An exposed methionine sat in the middle of this site on a DUF3347 domain-containing protein from Algoriphagus sp., with two more methionines nearby and a run of charged residues along its helix.

Target: GMAMPVSNTSATASPELISQDAKNELKPLFDSYFELKDALTKDELTASLSSAGKMQSIISKVDMSKFKGESHMSWMRYEDNLKTHLDKFVEQKSLEEVRKSFLNISDEMVAMAEKFHPYPSKIFVQHCPMADSNRGADWLSLEEKIVNPYFGEAMLTCGEVTKTIQN

The starting minibinder, 84 residues long: GLSPAEREARRFKRYRRYWHRFRALKKRAKARPEAVTDEDLDDLLAEVEAQPIETEEDAEFKAMMREKIEELREEIRRRKRAQQ

Predicted starting complex, target first:
């Protein structure tokens, strides 16, 4: 019997951009980012500081030898930038201040998600055009529903999904 | 001779060593910008630039280190001016 060429349609799916081992290294980082984002959607400063500290610990434990070639260089950049912004985040004393650092953290997490496609389920890039003094700001979410981390209760539903990322 | 996998492992181990040295300088400068001099940065950069380019990854690593070291130099200079 003739073999079905259905494999070509499966081959048009996104090829693996980093190894499964590398994805396993990054999952806890993304999980802690979602905790951080959720704390900010609820205007919970203390919880956000705790989640940022967890992210710092997780980043320090990522085994960069799991990344190869170009992805190794990309991870070094993301690691350095994330550490810089998280170090600033954990020293802040107000929601207004931490949300400025969160914007920079989110930019790195969005870029990493787009570069590596690391998370096992769909994640959504979301955007509020009014955030950051109407310059706009992005974040990642596990849900399509908009719950805004930059405004919290003040403007909880400001935003839209701009991209869906799947492994 | 070394296998391709062994050569790759040694290459990434070298990259990690230079990266950790850069991160140590950055941490020191964060605590006190006067603790990191242009000479400290020049020395690290010179060691990185002296590495042979045997693969495209070597060239990419050198470019990344050059970029990051210059970013740190600029940040230190901005902080020293802010202290005056």
């Amino acid at each position: 019997g003739m073999a079905m060429p259905v494999s070509n349609t499966s081959a048009t799916a996104s090829p693996e951009l980093i190894s499964q081992d590398a994805k396993n290294e990054l999952k806890p980082l993304f999980d802690s980012y979602f905790e951080l984002k959720d704390a900010l959607t609820k205007d919970e400063l203390t919880a956000s500081l705790s989640s940022a500290g967890k992210m710092q610990s997780i980043i320090s434990k990522v085994d960069m030898s799991k990344f190869k070639g170009e992805s190794h260089m990309s991870w070094m950049r993301y690691e350095d930038n994330l550490k810089t912004h998280l170090d600033k985040f954990v020293e802040q004393k107000s929601l207004e201040e931490v949300r400025k650092s969160f914007l920079n953290i989110s930019d790195e997490m969005v870029a990493m998600a787009e570069k590596f496609h690391p998370y096992p389920s769909k994640i959504f890039v979301q955007h509020c055009p009014m955030a950051d003094s109407n310059r706009g700001a992005d974040w990642l979410s596990l849900e399509e529903k908009i719950v805004n981390p930059y405004f919290g209760e003040a403007m909880l539903t400001c935003g839209e999904v701009t991209k869906t990322i799947q492994n | 001779g070394l296998s391709p996998a062994e050569r790759e492992a040694r290459r990434f181990k070298r990259y990690r060593r230079y990266w950790h040295r850069f991160r140590a300088l950055k941490k020191r400068a964060k605590a006190r910008p006067e603790a990191v001099t242009d000479e400290d940065l020049d020395d690290l950069l010179a060691e990185v630039e002296a590495q042979p380019i045997e693969t495209e990854e070597d060239a990419e690593f050198k470019a990344m280190m050059r970029e990051k070291i210059e970013e740190l130099r600029e940040e230190i200079r901005r902080r020293k001016r802010a202290q005056q």

Binder helices 1 and 3 met over that central residue, the target's Met76. Every structure and effect described here came from computational prediction, and none was measured.

## Design 1: E57N/F61V

My read on E57N/F61V was a loss in predicted affinity. On binder helix 3, Glu57 had hydrogen-bonded to the backbone of target Gly69, while Phe61 covered target Met73 and Met76. The variant could not be placed reliably. Valine may have been too small, but neither replacement was tested alone.

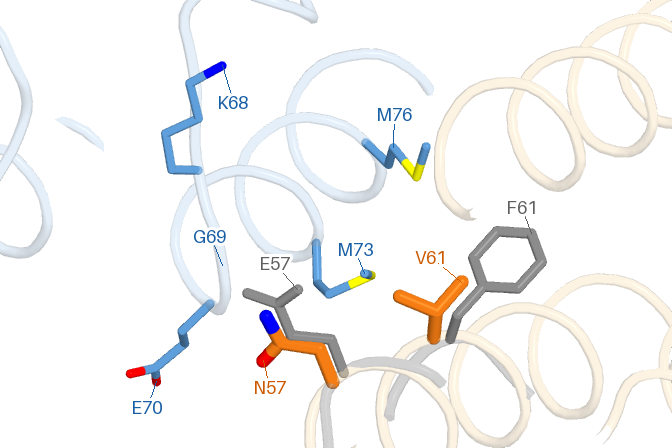
E57N/F61V on the earlier pose near target Gly69, Met73 and Met76, with old side chains gray, new ones orange and target residues blue. Dashes in these pictures mark polar contacts in a single prediction; some don't hold up in repeat predictions, and the text doesn't count them.

## Design 2: R16F

Variant R16F came out about level in predicted affinity and was not kept. On binder helix 1, Arg16 had touched target Met64, and phenylalanine also reached Ser65, His72 and Met76. Binder Arg23 meanwhile switched its salt bridge from target Asp80 to Glu79. The extra packing brought no evident net benefit.

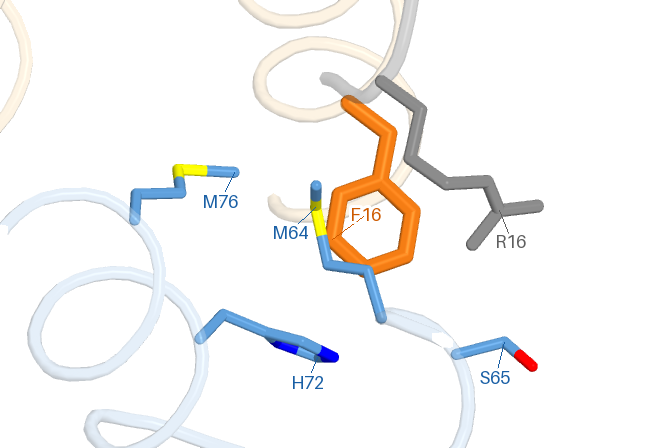
R16F beside target Met64, Ser65, His72 and Met76.

## Design 3: M64Q

Against M64Q, the starting design remained the better predicted binder. The binder's Met64 had rested against target Met73, Met76 and Arg77. Glutamine gave no dependable pose, perhaps because its polar amide suited that greasy patch poorly despite a similar length.

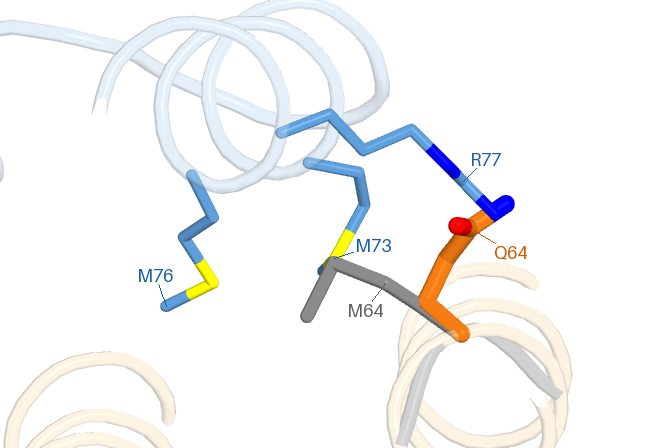
M64Q on the earlier pose, with target Met73, Met76 and Arg77.

## Design 4: E60D/E67L

With E60D/E67L, the binder was predicted to hold less tightly, and its placement became uncertain. Binder Glu60 had only grazed target Glu70 and Met73, whereas Glu67 formed a salt bridge with target Arg77. Leucine could not supply that charge, though shortening Glu60 may also have mattered.

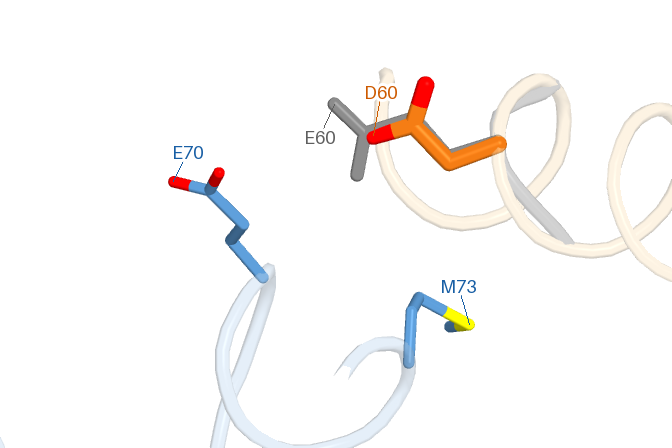
E60D on the earlier pose, near target Glu70 and Met73.

## Design 5: R16P

Let's talk about R16P. It hurt predicted binding and left no trustworthy pose. Since phenylalanine had been tolerated here, opposite target Met64, losing arginine was an unlikely explanation. Proline, which lacks a backbone amide hydrogen, more probably disturbed helix 1.

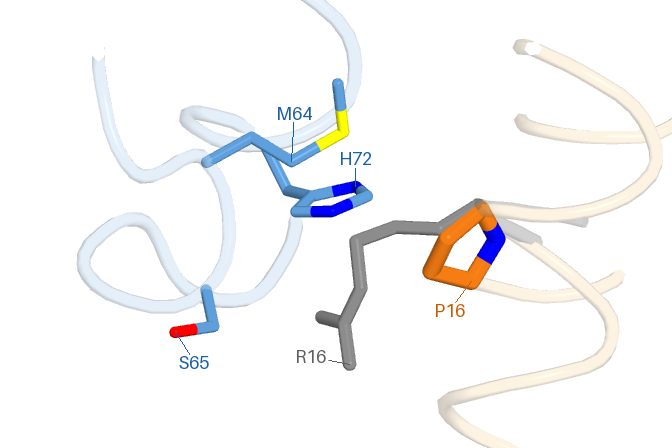
R16P on the earlier pose, facing target Met64, Ser65 and His72.

## Design 6: W19R/F61V

I read W19R/F61V as a drop in predicted affinity. Binder Trp19 had lain against target Met64, Met76 and Asp80 and hydrogen-bonded to Glu79. Together, the replacements removed both aromatic side chains covering target Met76, a plausible reason why no convincing pose emerged.

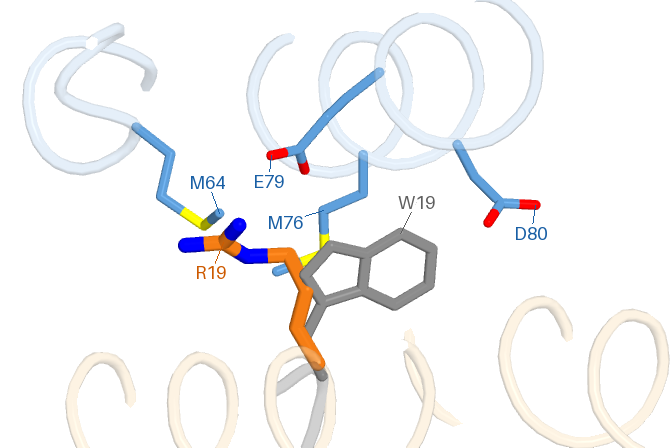
W19R on the earlier pose, among target Met64, Met76, Glu79 and Asp80.

## Design 7: M64R/E67Q

Variant M64R/E67Q gave a predicted affinity loss, with no settled pose. It put a positive charge where binder Met64 had met the target's methionines and Arg77, and it neutralized that arginine's salt-bridge partner. Either change could have been costly.

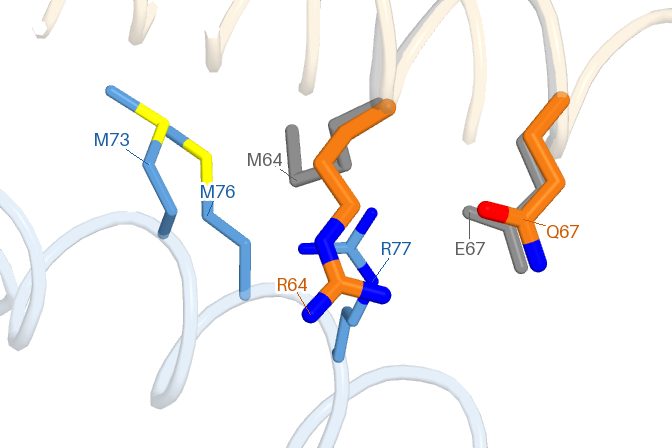
M64R/E67Q on the earlier pose, with target Met73, Met76 and Arg77.

## Design 8: R23Y

When R23Y went in, the starting design was still expected to bind better. Binder Arg23 had paired with target Asp80 while leaning on the similarly charged Lys83. Tyrosine could not be positioned reliably, but losing the attraction may have outweighed relieving any repulsion.

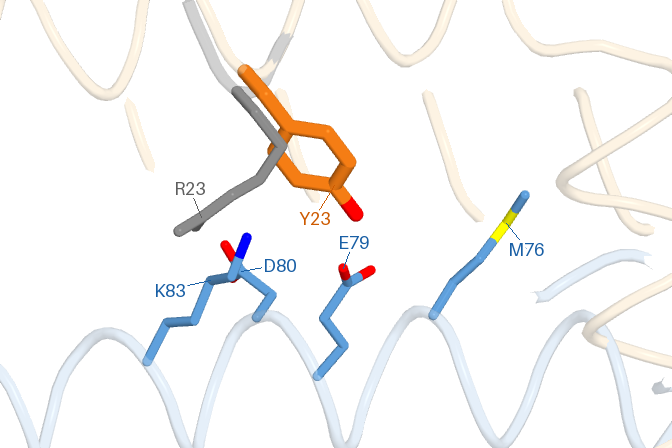
R23Y on the earlier pose, near target Glu79, Asp80 and Lys83.

## Design 9: K26S/M64I

With K26S/M64I, modelled binding weakened and the pose was uncertain. Binder Lys26 had formed a salt bridge with target Asp80 and a hydrogen bond to Thr84. Serine lacked its reach and charge, while branched isoleucine may have fitted the methionine patch poorly. The two effects could not be separated.

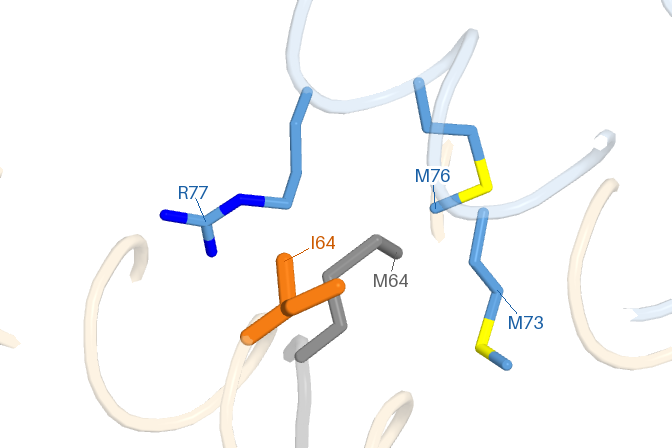
M64I beside target Met73, Met76 and Arg77.

## Design 10: R23F

Consider R23F. It hurt predicted binding, again without a credible pose. Both aromatic rings had now fallen short at binder position 23, suggesting that a positive charge near target Asp80 mattered more than hydrophobic bulk.

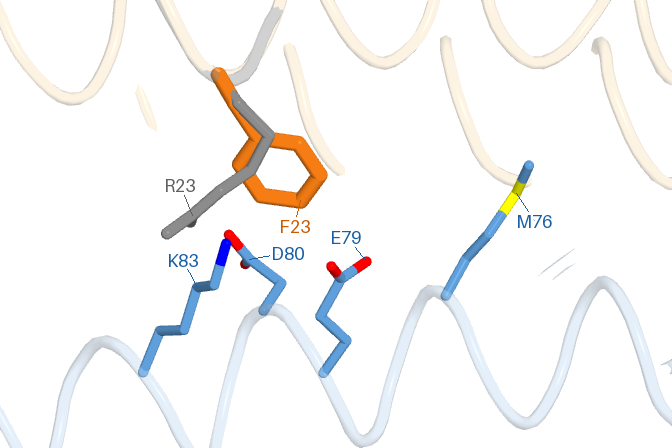
R23F on the earlier pose, near target Glu79, Asp80 and Lys83.

## Design 11: W19V

My read on W19V was lower predicted affinity. No reliable pose emerged, but valine could offer neither tryptophan's broad face to target Met64 and Met76 nor its hydrogen bond to Glu79. This time the loss traced to binder position 19 alone.

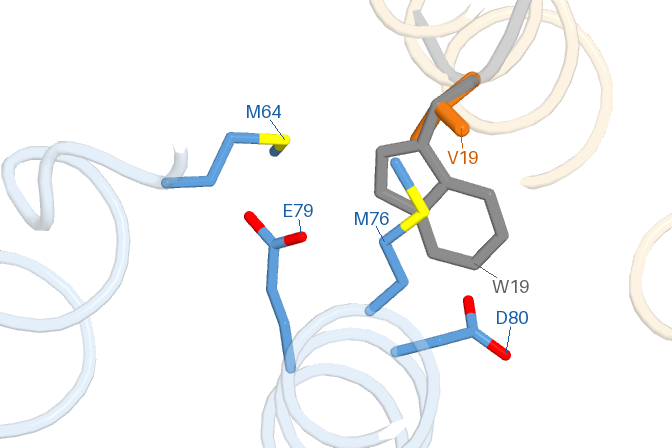
W19V on the earlier pose, among target Met64, Met76, Glu79 and Asp80.

## Design 12: K30R

Variant K30R gave a predicted affinity gain and became the best design so far. On binder helix 1, arginine kept lysine's salt bridges to target Asp87 and Glu91 and added packing against Asp87. Its broad guanidinium group may have suited the acidic pair better, although contacts also shifted around the target's Gly69 loop.

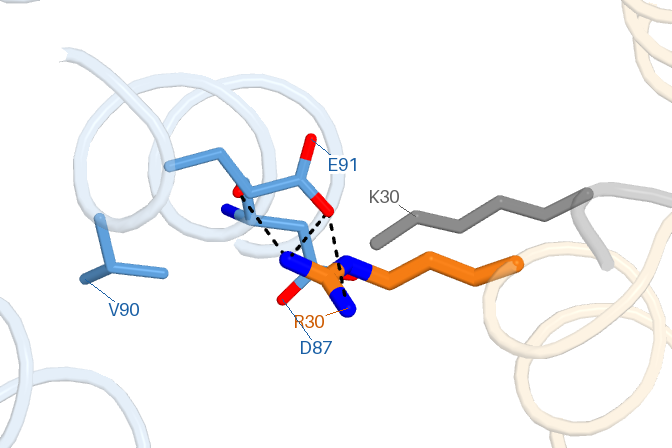
K30R with target Asp87, Val90 and Glu91.

## Design 13: A9E

Once A9E was added, the best design so far was outperformed by a wide margin in predicted binding. Binder Ala9 had lacked a steady partner, whereas glutamate formed a salt bridge with the target's loop residue Lys68, plausibly anchoring this end of helix 1. Binder Glu57 and Glu60 also settled against target Met73. A9E/K30R was carried forward.

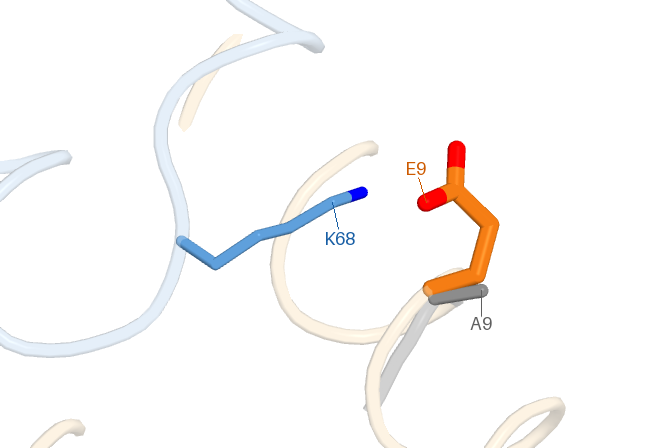
A9E with target Lys68.

## Design 14: E60A

With E60A, the binder was predicted to bind less tightly, so Glu60 stayed. Alanine still touched target Met73, but the salt bridge between binder Glu9 and target Lys68 disappeared. That loss may explain the result, though the contacts did not show how a helix 3 replacement caused it.

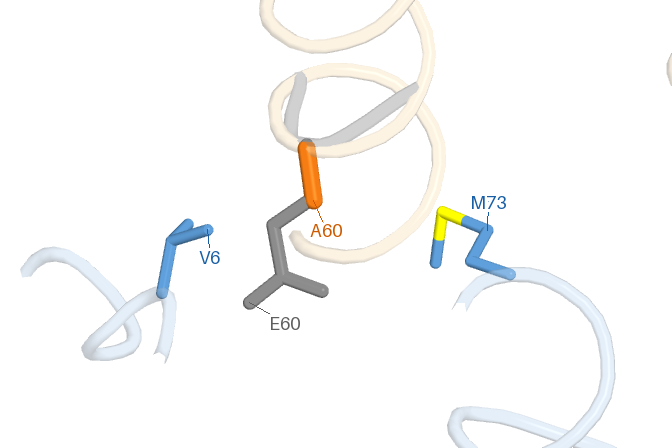
E60A near target Val6 and Met73, with the old binder laid onto the new pose.

## Design 15: K68L

Let's talk about K68L. It hurt predicted binding badly and was set aside. The binder's own Lys68, on helix 3, had made a salt bridge to target Asp80 and a hydrogen bond to Asn81. Leucine exchanged both for packing against target Arg77, apparently a poor trade on this polar surface.

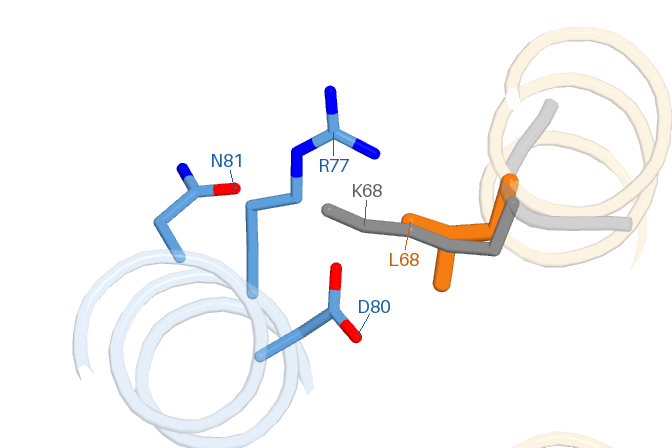
K68L with target Arg77, Asp80 and Asn81.

## Design 16: F12H/K68L

I read F12H/K68L as a large gain in predicted affinity, and both replacements joined the best design so far. Binder Phe12 had touched target Lys68 and Gly69, whereas histidine lay against Gly69 and His72. Binder Glu8 gained a hydrogen bond to the target's Gly69 backbone, while binder Leu68 only brushed target Arg77 and Asp80.

Because K68L alone had done badly on the same background, the turnaround belonged to F12H. A smaller, more polar ring may have suited the loop better. F12H was never tried alone, so whether leucine helped alongside it remained unknown.

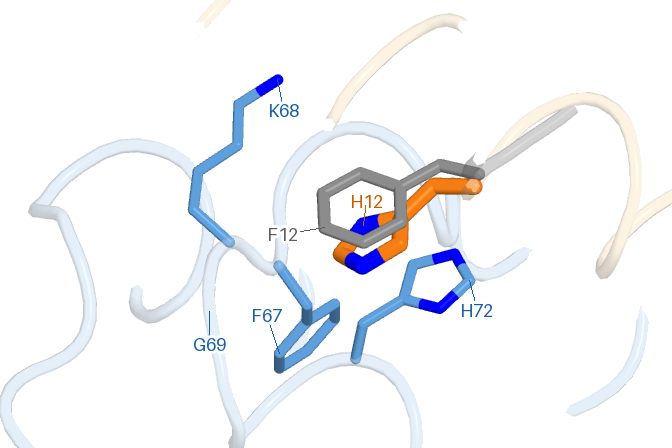
F12H beside target Phe67, Lys68, Gly69 and His72.

## Design 17: K26R

Variant K26R gave a predicted affinity loss and was dropped. Arginine kept the bridge to target Asp80 and reached Glu79 and Lys83, but gave up lysine's hydrogen bond to Thr84. Binder Arg23 and Arg30 lost their bridges to target Asp80 and Glu91, respectively, so the larger group may have displaced its neighbors.

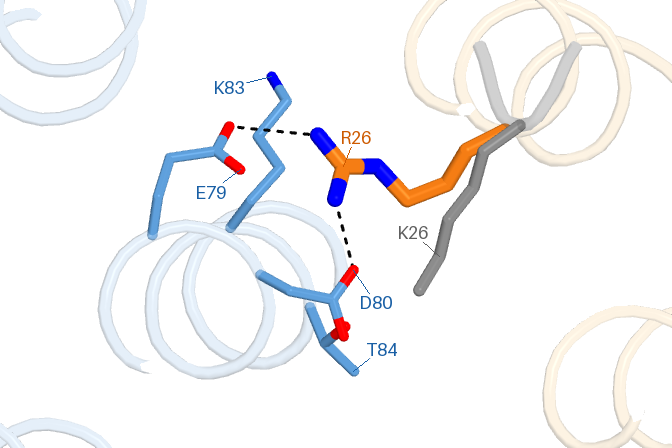
K26R with target Glu79, Asp80, Lys83 and Thr84.

## The overall best and what the target favored

The best was design 16, which carried A9E/F12H/K30R/K68L and had a confidently modelled interface, with predicted binding far better than at the start.

Final sequence: GLSPAEREERRHKRYRRYWHRFRALKKRARARPEAVTDEDLDDLLAEVEAQPIETEEDAEFKAMMRELIEELREEIRRRKRAQQ

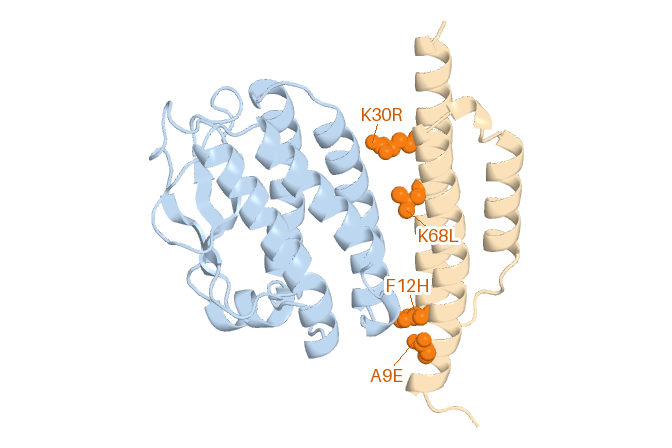
The final complex, with the target pale blue, the binder pale orange and the side chains that differ from the start as orange spheres.

The predictions favored large hydrophobic side chains over the target's methionines: binder Trp19 and Met64, and probably Phe61, which was only replaced in pairs. Along the target's acidic stretch from Glu79 to Glu91, they favored binder Arg23, Lys26 and Arg30, with the choice of lysine or arginine depending on position. At the target's Lys68 loop, they preferred an acid at binder position 9 and histidine at 12. Binder Glu60 was worth keeping, as was probably Glu67 opposite target Arg77.

The binder replacements to avoid, on these predictions, were proline within helix 1, a small side chain at 19, a polar one at 64 and aromatics at 23. Leu68 deserved caution too: it appeared in the best design, yet sharply weakened predicted binding without His12.